The starting design is a 65-residue helical minibinder that sits against an N-acetyltransferase from Eubacteriales, mainly through its second and third helices. All structures and binding effects described here are computed, and none is measured.

Target sequence: MILKDDKVLLRAIEEEDAQILMDLINDPEVENAVYGWSYPVSLSAQKKWIANLNNDSTVRYAIEFEKRMVGVAIISSIDMKNRTANMNIKLLKSARGKGIATRVVNLLIQYCFEELNLHCLTANVIERNRGSRKLWEKLGFLQDGVLRDRIYKNGKYHNVIAYSLLKEECYERNW

Starting design: SREELYENFKKVAKEYGFTNEKYIESLFSAFLLYLEDAEDEDFDEDEIKDVFTEKELKVFKKAKQ

The two are predicted to dock like this:
């Protein structure tokens, strides 16, 4: 299902997106739910990955702003028995400061709770990523805990903050 | 104290038209992170614009005083 508002469009990932996806993965400042690679990802590897995507427990969106792909949004670990999923968003640095992240997350929250009928959404953030923490907390996500030393980056280990949002909590806030 | 800070924040937020108390609680949690960032020389102003509306930022600046 394509998701959109007046400024952003969430659509299927296409082969032409491979360059932007490669740029996101190779950027050491972009948060990644996986470790990031110790070495660069080639364009051909990225195109092969796109060709082999499956949606078994994961929904992936290309984020468009002003008719250009600017990032990726992922709903992962979708568990229909327990009605839970994890959310992740990554934007190119050039797309920052335009309110895109907030718009994308609001679209995903609505989709997850209303169309997928999920109960709980989770998001994991490197502790020092204060921008992402402010985003999740403003949107009503509560801290479930601190996952110690989950991310090795720039020569040291970092904690991860585990956030969650329940469906009924979202409706109580009325944004 | 945190409780005193929250009560002042809630008062300011209501002055700016926020009425939902659960939303104000969530906004307060983000405000505490904003206060930590105000002390950091590496603070990225574009990051704030991705998260908060202009009205919310006015609340933050008023409540910080």

Binder helix 2 lies along a largely basic target helix, with L33 against target R133, K134 and E137, and D37 forming salt bridges to target R130 and K134. In binder helix 3, D50 hydrogen-bonds to the backbone of target loop residues G97 and K98, while V51 rests on target K134 and L135. Binder F52 and E56 both meet target K138. This design is the first reference, and each mutant is built on and compared with the reference current at that point.

The D40I/F52E mutant is predicted to diminish binding greatly. In the reference, binder D40 pairs with target R130, and F52 lies against target K134 and K138. The mutant cannot be placed reliably. Losing both a charge pair and an aromatic cover for the lysine chains may be responsible, but the two effects cannot be separated.

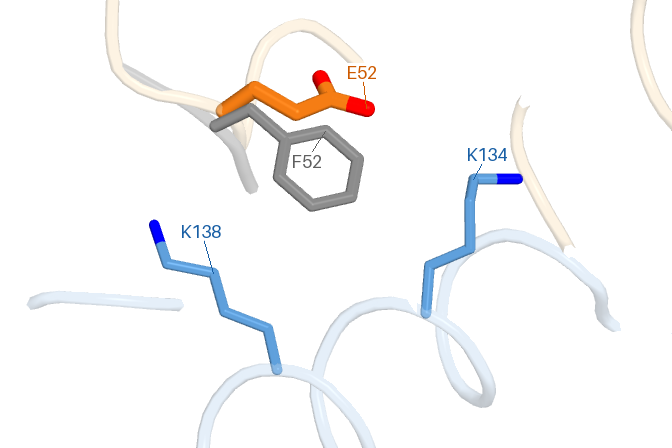
F52E near target K134 and K138, with the mutant laid onto the reference pose, the old side chain in gray, the new in orange and target residues in blue. These views use one predicted model apiece and draw its polar contacts as dashes; the text goes by what most predictions agree on, which may be fewer bonds.

Combining E47R with E56D is predicted to diminish binding. Binder E47 only grazes target R130 and G131, whereas E56 forms a salt bridge with target K138. No dependable pose emerges. Arginine may be repelled by this basic patch, and the shorter aspartate may reach the lysine less easily.

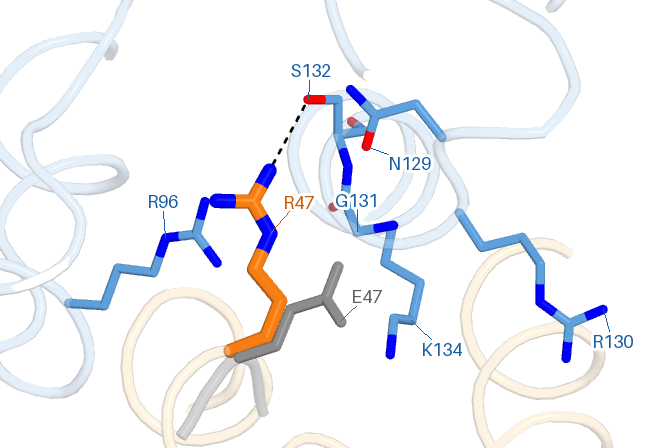
E47R among target residues including R96, R130, G131 and K134.

Together, K22P, Y23N, L27I and L57W are predicted to diminish binding. Binder positions 22 and 23 give up their contacts with target E172 and W175, leaving the proline just brushing target R173. Neither I27 nor W57 holds a contact. Elsewhere, binder I48 gains packing against target R130, but D50 loses its hydrogen bond to target G97, suggesting that the binder settles differently.

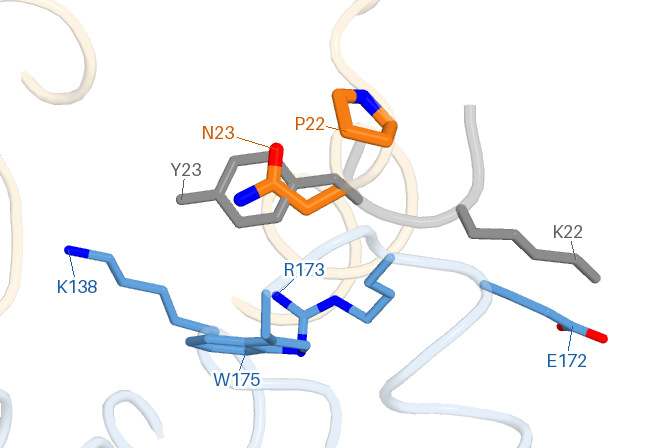
Y23N and K22P with target K138, E172, R173 and W175.

On its own, E56K is predicted to diminish binding sharply. The glutamate in binder helix 4 pairs with target K138, and with lysine in its place the complex has no trustworthy arrangement. The likely cause is an attraction turned into a repulsion.

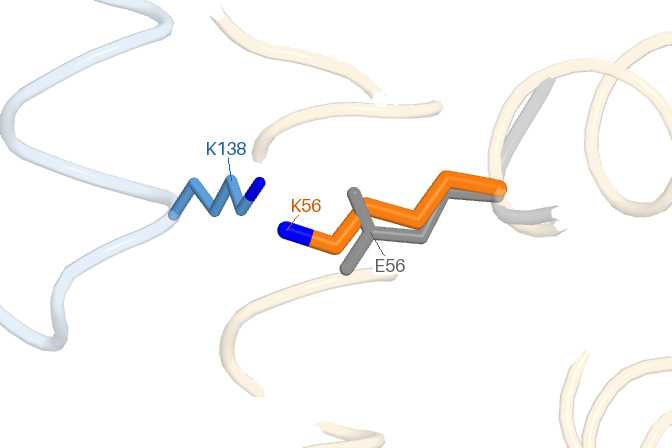
E56K beside target K138, with the mutant laid onto the reference pose.

The single change I48D is predicted to boost binding. The isoleucine in binder helix 3 has no lasting contact, whereas aspartate forms a salt bridge with target K134. An unused position thus appears to gain a charge that complements the basic helix. This mutant becomes the reference.

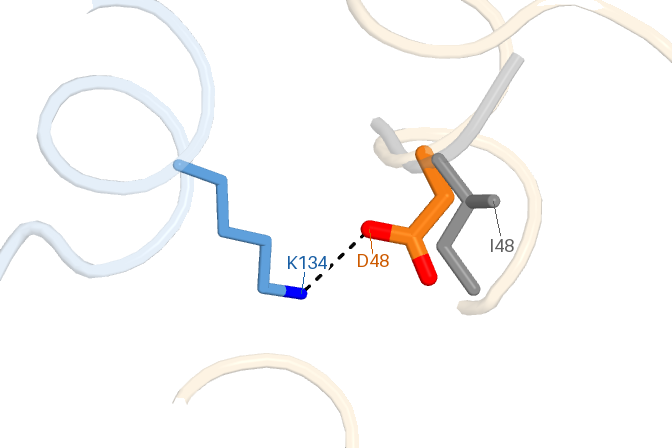
I48D beside target K134.

Pairing K22H with F52Y is predicted to diminish binding greatly. Binder K22 lies against target E172 and R173, and histidine keeps neither contact. Y52 still covers target K134 and K138, and binder Y23 gains a contact with target W175. The cost could come from the lost lysine contacts or from accommodating the new hydroxyl.

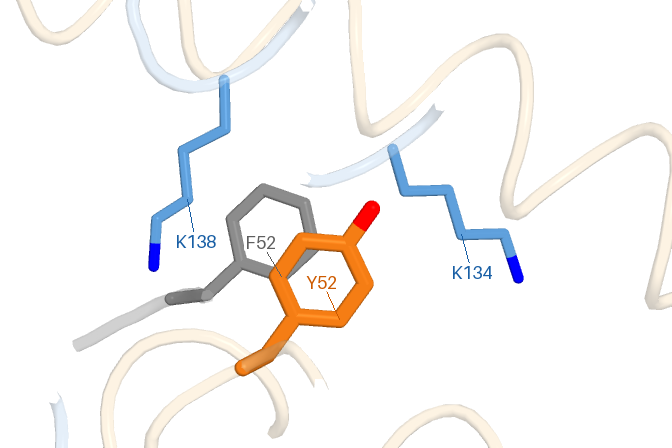
F52Y with target K134 and K138.

With D42N, predicted binding is essentially unchanged. Neither side chain at this binder loop position engages the target steadily, which may explain why removing the charge matters little. Binder K22 loses its contacts with target E172 and R173 at no evident cost. The change is not kept.

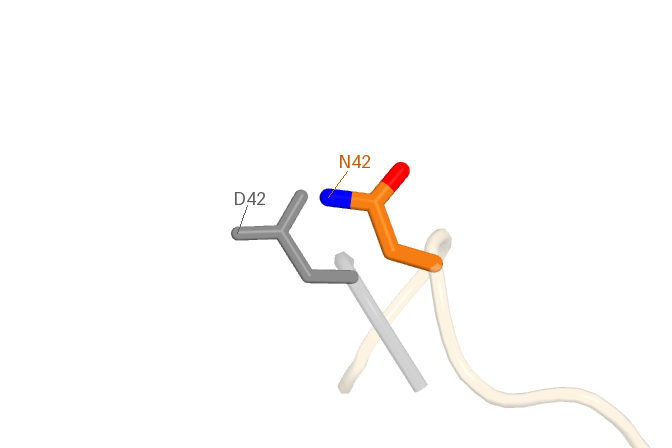
D42N, with no target residue close enough to be drawn.

A mutant carrying Y23I, L33I, K49Q and D50Q is predicted to diminish binding severely. The changes span the interface: binder Y23 touches target R173, L33 sits on the basic helix, and K49 and D50 meet the target loop at G97. The mutant has no reliable pose. Aspartate suits the backbone amides of a loop, so D50Q is a plausible cause, though it is not tested alone.

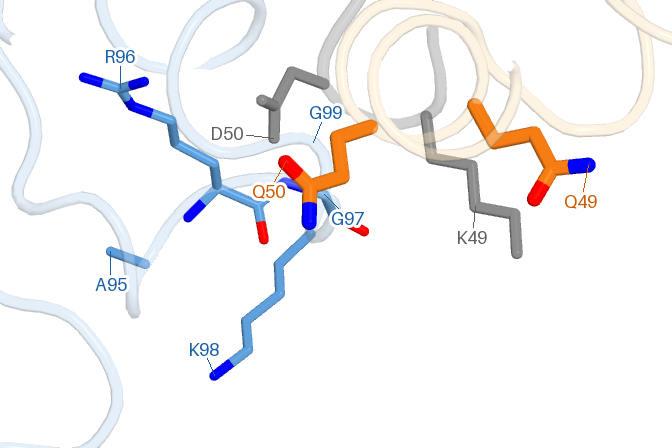
D50Q and K49Q near target A95 to G99, with the mutant laid onto the reference pose.

The set Y23H, L33V, D37E and F43Y is predicted to diminish binding. The smaller V33 no longer reaches target E137, and E37 keeps the salt bridge to target K134 but loses that to R130. Binder position 23 moves from target R173 to W175, and Y43 makes no steady contact. Gains elsewhere, including a bridge from binder E36 to target R133, apparently fail to compensate.

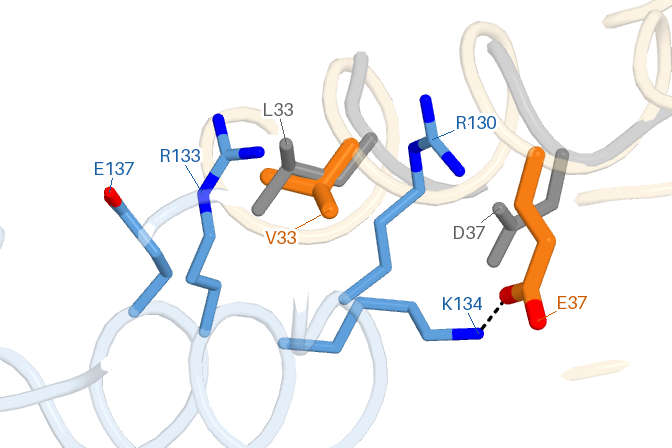
L33V and D37E with target R130, R133, K134 and E137.

Introducing K22P, L33I, F43I and K49Y is predicted to diminish binding. Binder I33 and Y49 retain their predecessors' contacts, while P22 keeps target E172 but loses R173, and I43 loses a faint contact with target K134. Binder E36 again pairs with target R133. These small differences do not clearly explain the result.

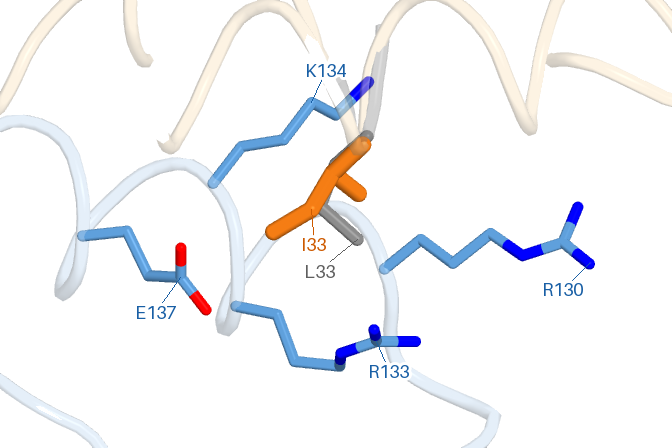
L33I with target R130, R133, K134 and E137.

As a group, Y23F, L33I, D40S and F43Y are predicted to boost binding. Binder I33 covers target R130, R133, K134 and E137 just as leucine does, and position 43 still grazes target K134. F23 only skims target K138 and R173, and S40 gives up the salt bridge to target R130. The contacts do not account for the gain, and no single change can be credited. All four join I48D in the reference.

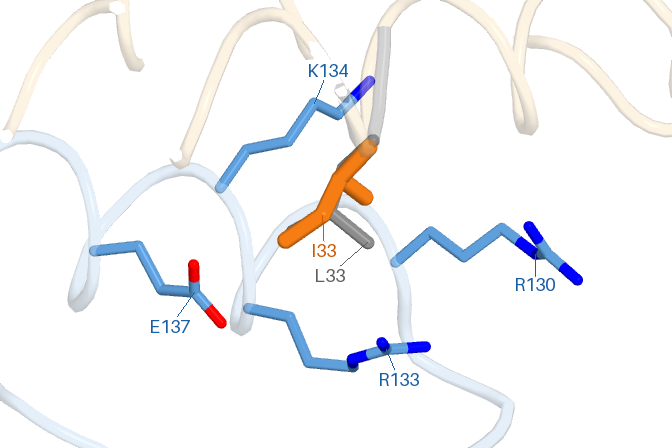
L33I against target R130, R133, K134 and E137.

The F23E/D37Q mutant is predicted to diminish binding. Binder Q37 still leans on target R130, but a hydrogen bond replaces the salt bridge to target K134. E23, like the phenylalanine before it, makes only marginal contact. Weaker electrostatic attraction at position 37 is a reasonable explanation, although losing the aromatic ring may contribute.

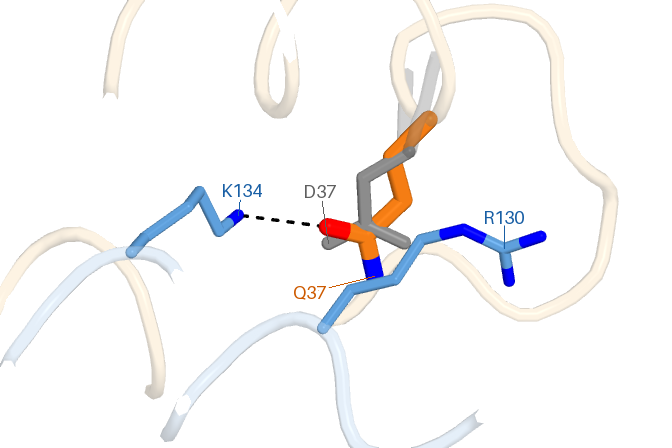
D37Q with target R130 and K134.

Applied to the current reference, D42N again leaves predicted binding about the same. Neither aspartate nor asparagine holds a target contact here, and the reference keeps D42.

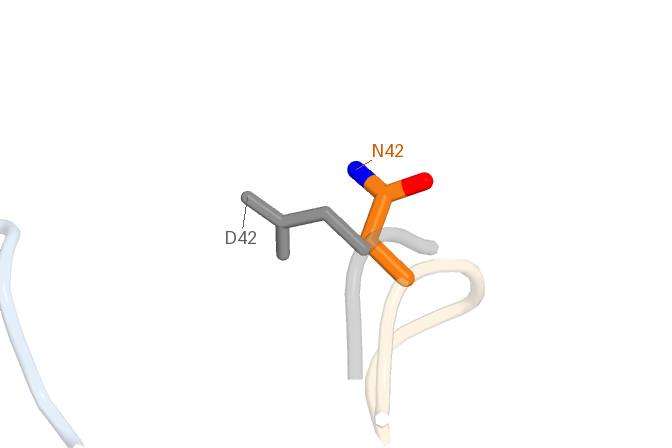
D42N, with no target residue within drawing distance.

Changing two nearby residues, N20D and K22D, is predicted to diminish binding greatly. In the reference, binder N20 hydrogen-bonds to the backbone of target E172, and both residues rest against target R173. The mutant adopts a different pose, in which D20 pairs with target R128 and D22 lies near the like charge of target E29. The added acids seem poorly suited to this end of the original site.

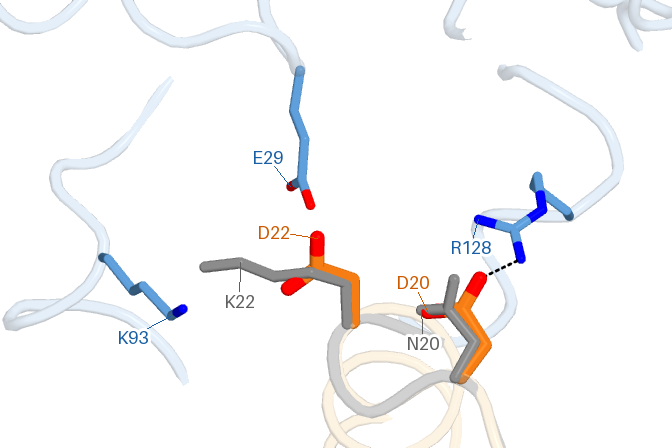
N20D and K22D near target E29, K93 and R128, with the reference binder laid onto the new pose.

When combined, E36D, D37W, D48T and K49L are predicted to diminish binding sharply. In the reference, binder D37 and D48 both pair with target K134, E36 brushes target R130, and K49 contacts target G97 and G99. No convincing pose is found. Removing both acidic partners of the target lysine, one in favor of a bulky tryptophan, probably contributes.

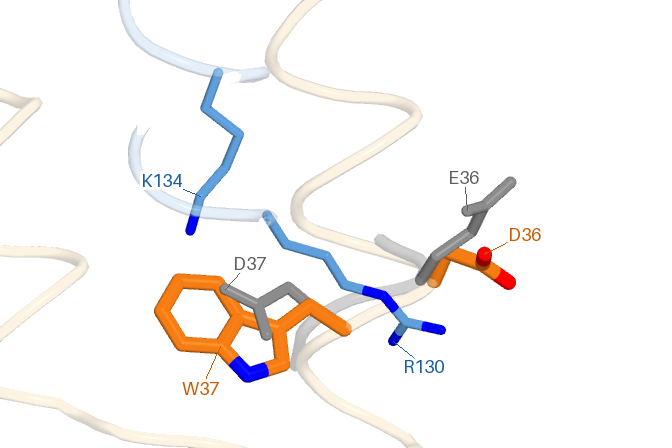
D37W and E36D with target R130 and K134.

The A38V/F60L mutant is predicted to boost binding. These positions, in binder helices 2 and 4, have no steady target contact before or after. New packing appears elsewhere, between binder E36 and target R130 and between binder V51 and target K138. The effect may therefore be indirect, through the way the helices settle together. Both changes are carried forward.

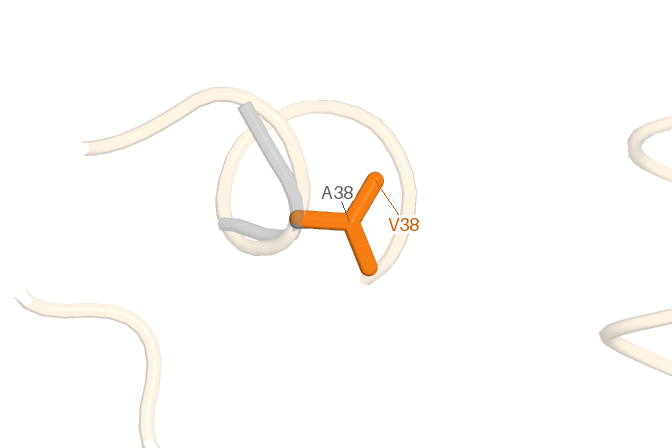
A38V, with no target residue near enough to be drawn.

Making I33E together with V51Q is predicted to diminish binding greatly. Binder E33 gains a salt bridge to target R133, but loses much of the isoleucine's packing and lies near the like charge of target E137. Q51 brings a polar amide against target L135, and the backbones of binder residues 50 and 51 each lose a hydrogen bond to target T102. Links from binder S26 to target R173 and from binder D42 to target R130 also disappear. The hydrocarbon parts of these target side chains seem better served by nonpolar partners.

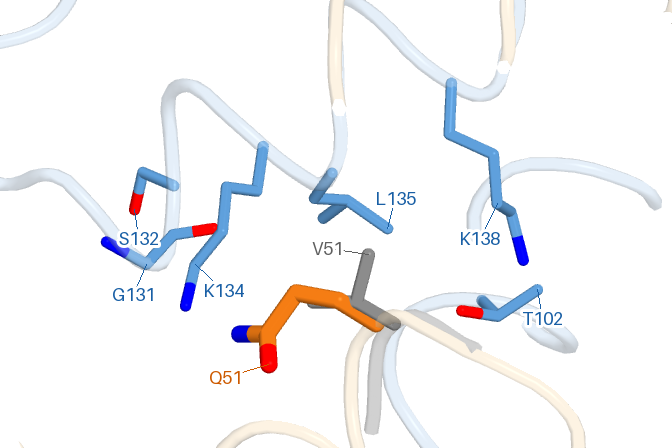
V51Q among target residues including T102, K134, L135 and K138.

The best design is the A38V/F60L mutant, which also carries Y23F, L33I, D40S, F43Y and I48D. Relative to the start, these changes are predicted to boost binding greatly, and the interface is modelled with confidence.

Final design: SREELYENFKKVAKEYGFTNEKFIESLFSAFLIYLEDVESEDYDEDEDKDVFTEKELKVLKKAKQ

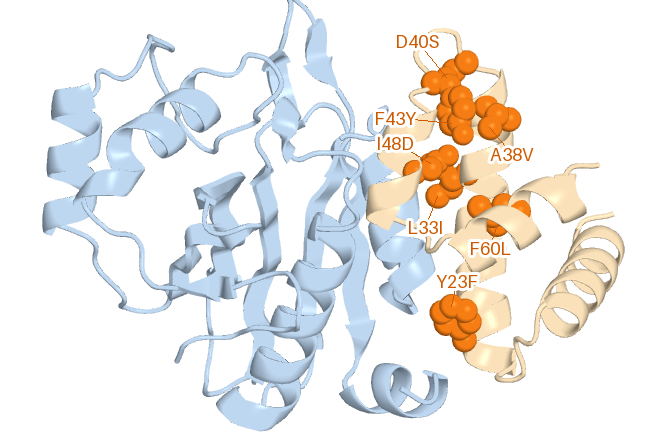
The final complex, with the target in pale blue, the binder in pale orange and side chains that differ from the start as orange spheres.

Against this target, the predictions favor a nonpolar center bordered by acids. Binder isoleucine or leucine at position 33, V51 and F52 cover the target helix from R130 to K138. Binder D37 and D48 pair with target K134, and E56 with target K138, with single changes supporting the acids at 48 and 56. At the edges, binder D50 holds the backbone of target G97 to G99, while N20 and K22 meet target R173. The clearest thing to avoid is a positive charge at binder position 56. Combined changes also argue against polar residues in the center, acids at 20 and 22, and replacement of D37 or D50. Binder positions outside the interface also deserve attention, since V38 and L60 together improve predicted binding without steady contacts of their own.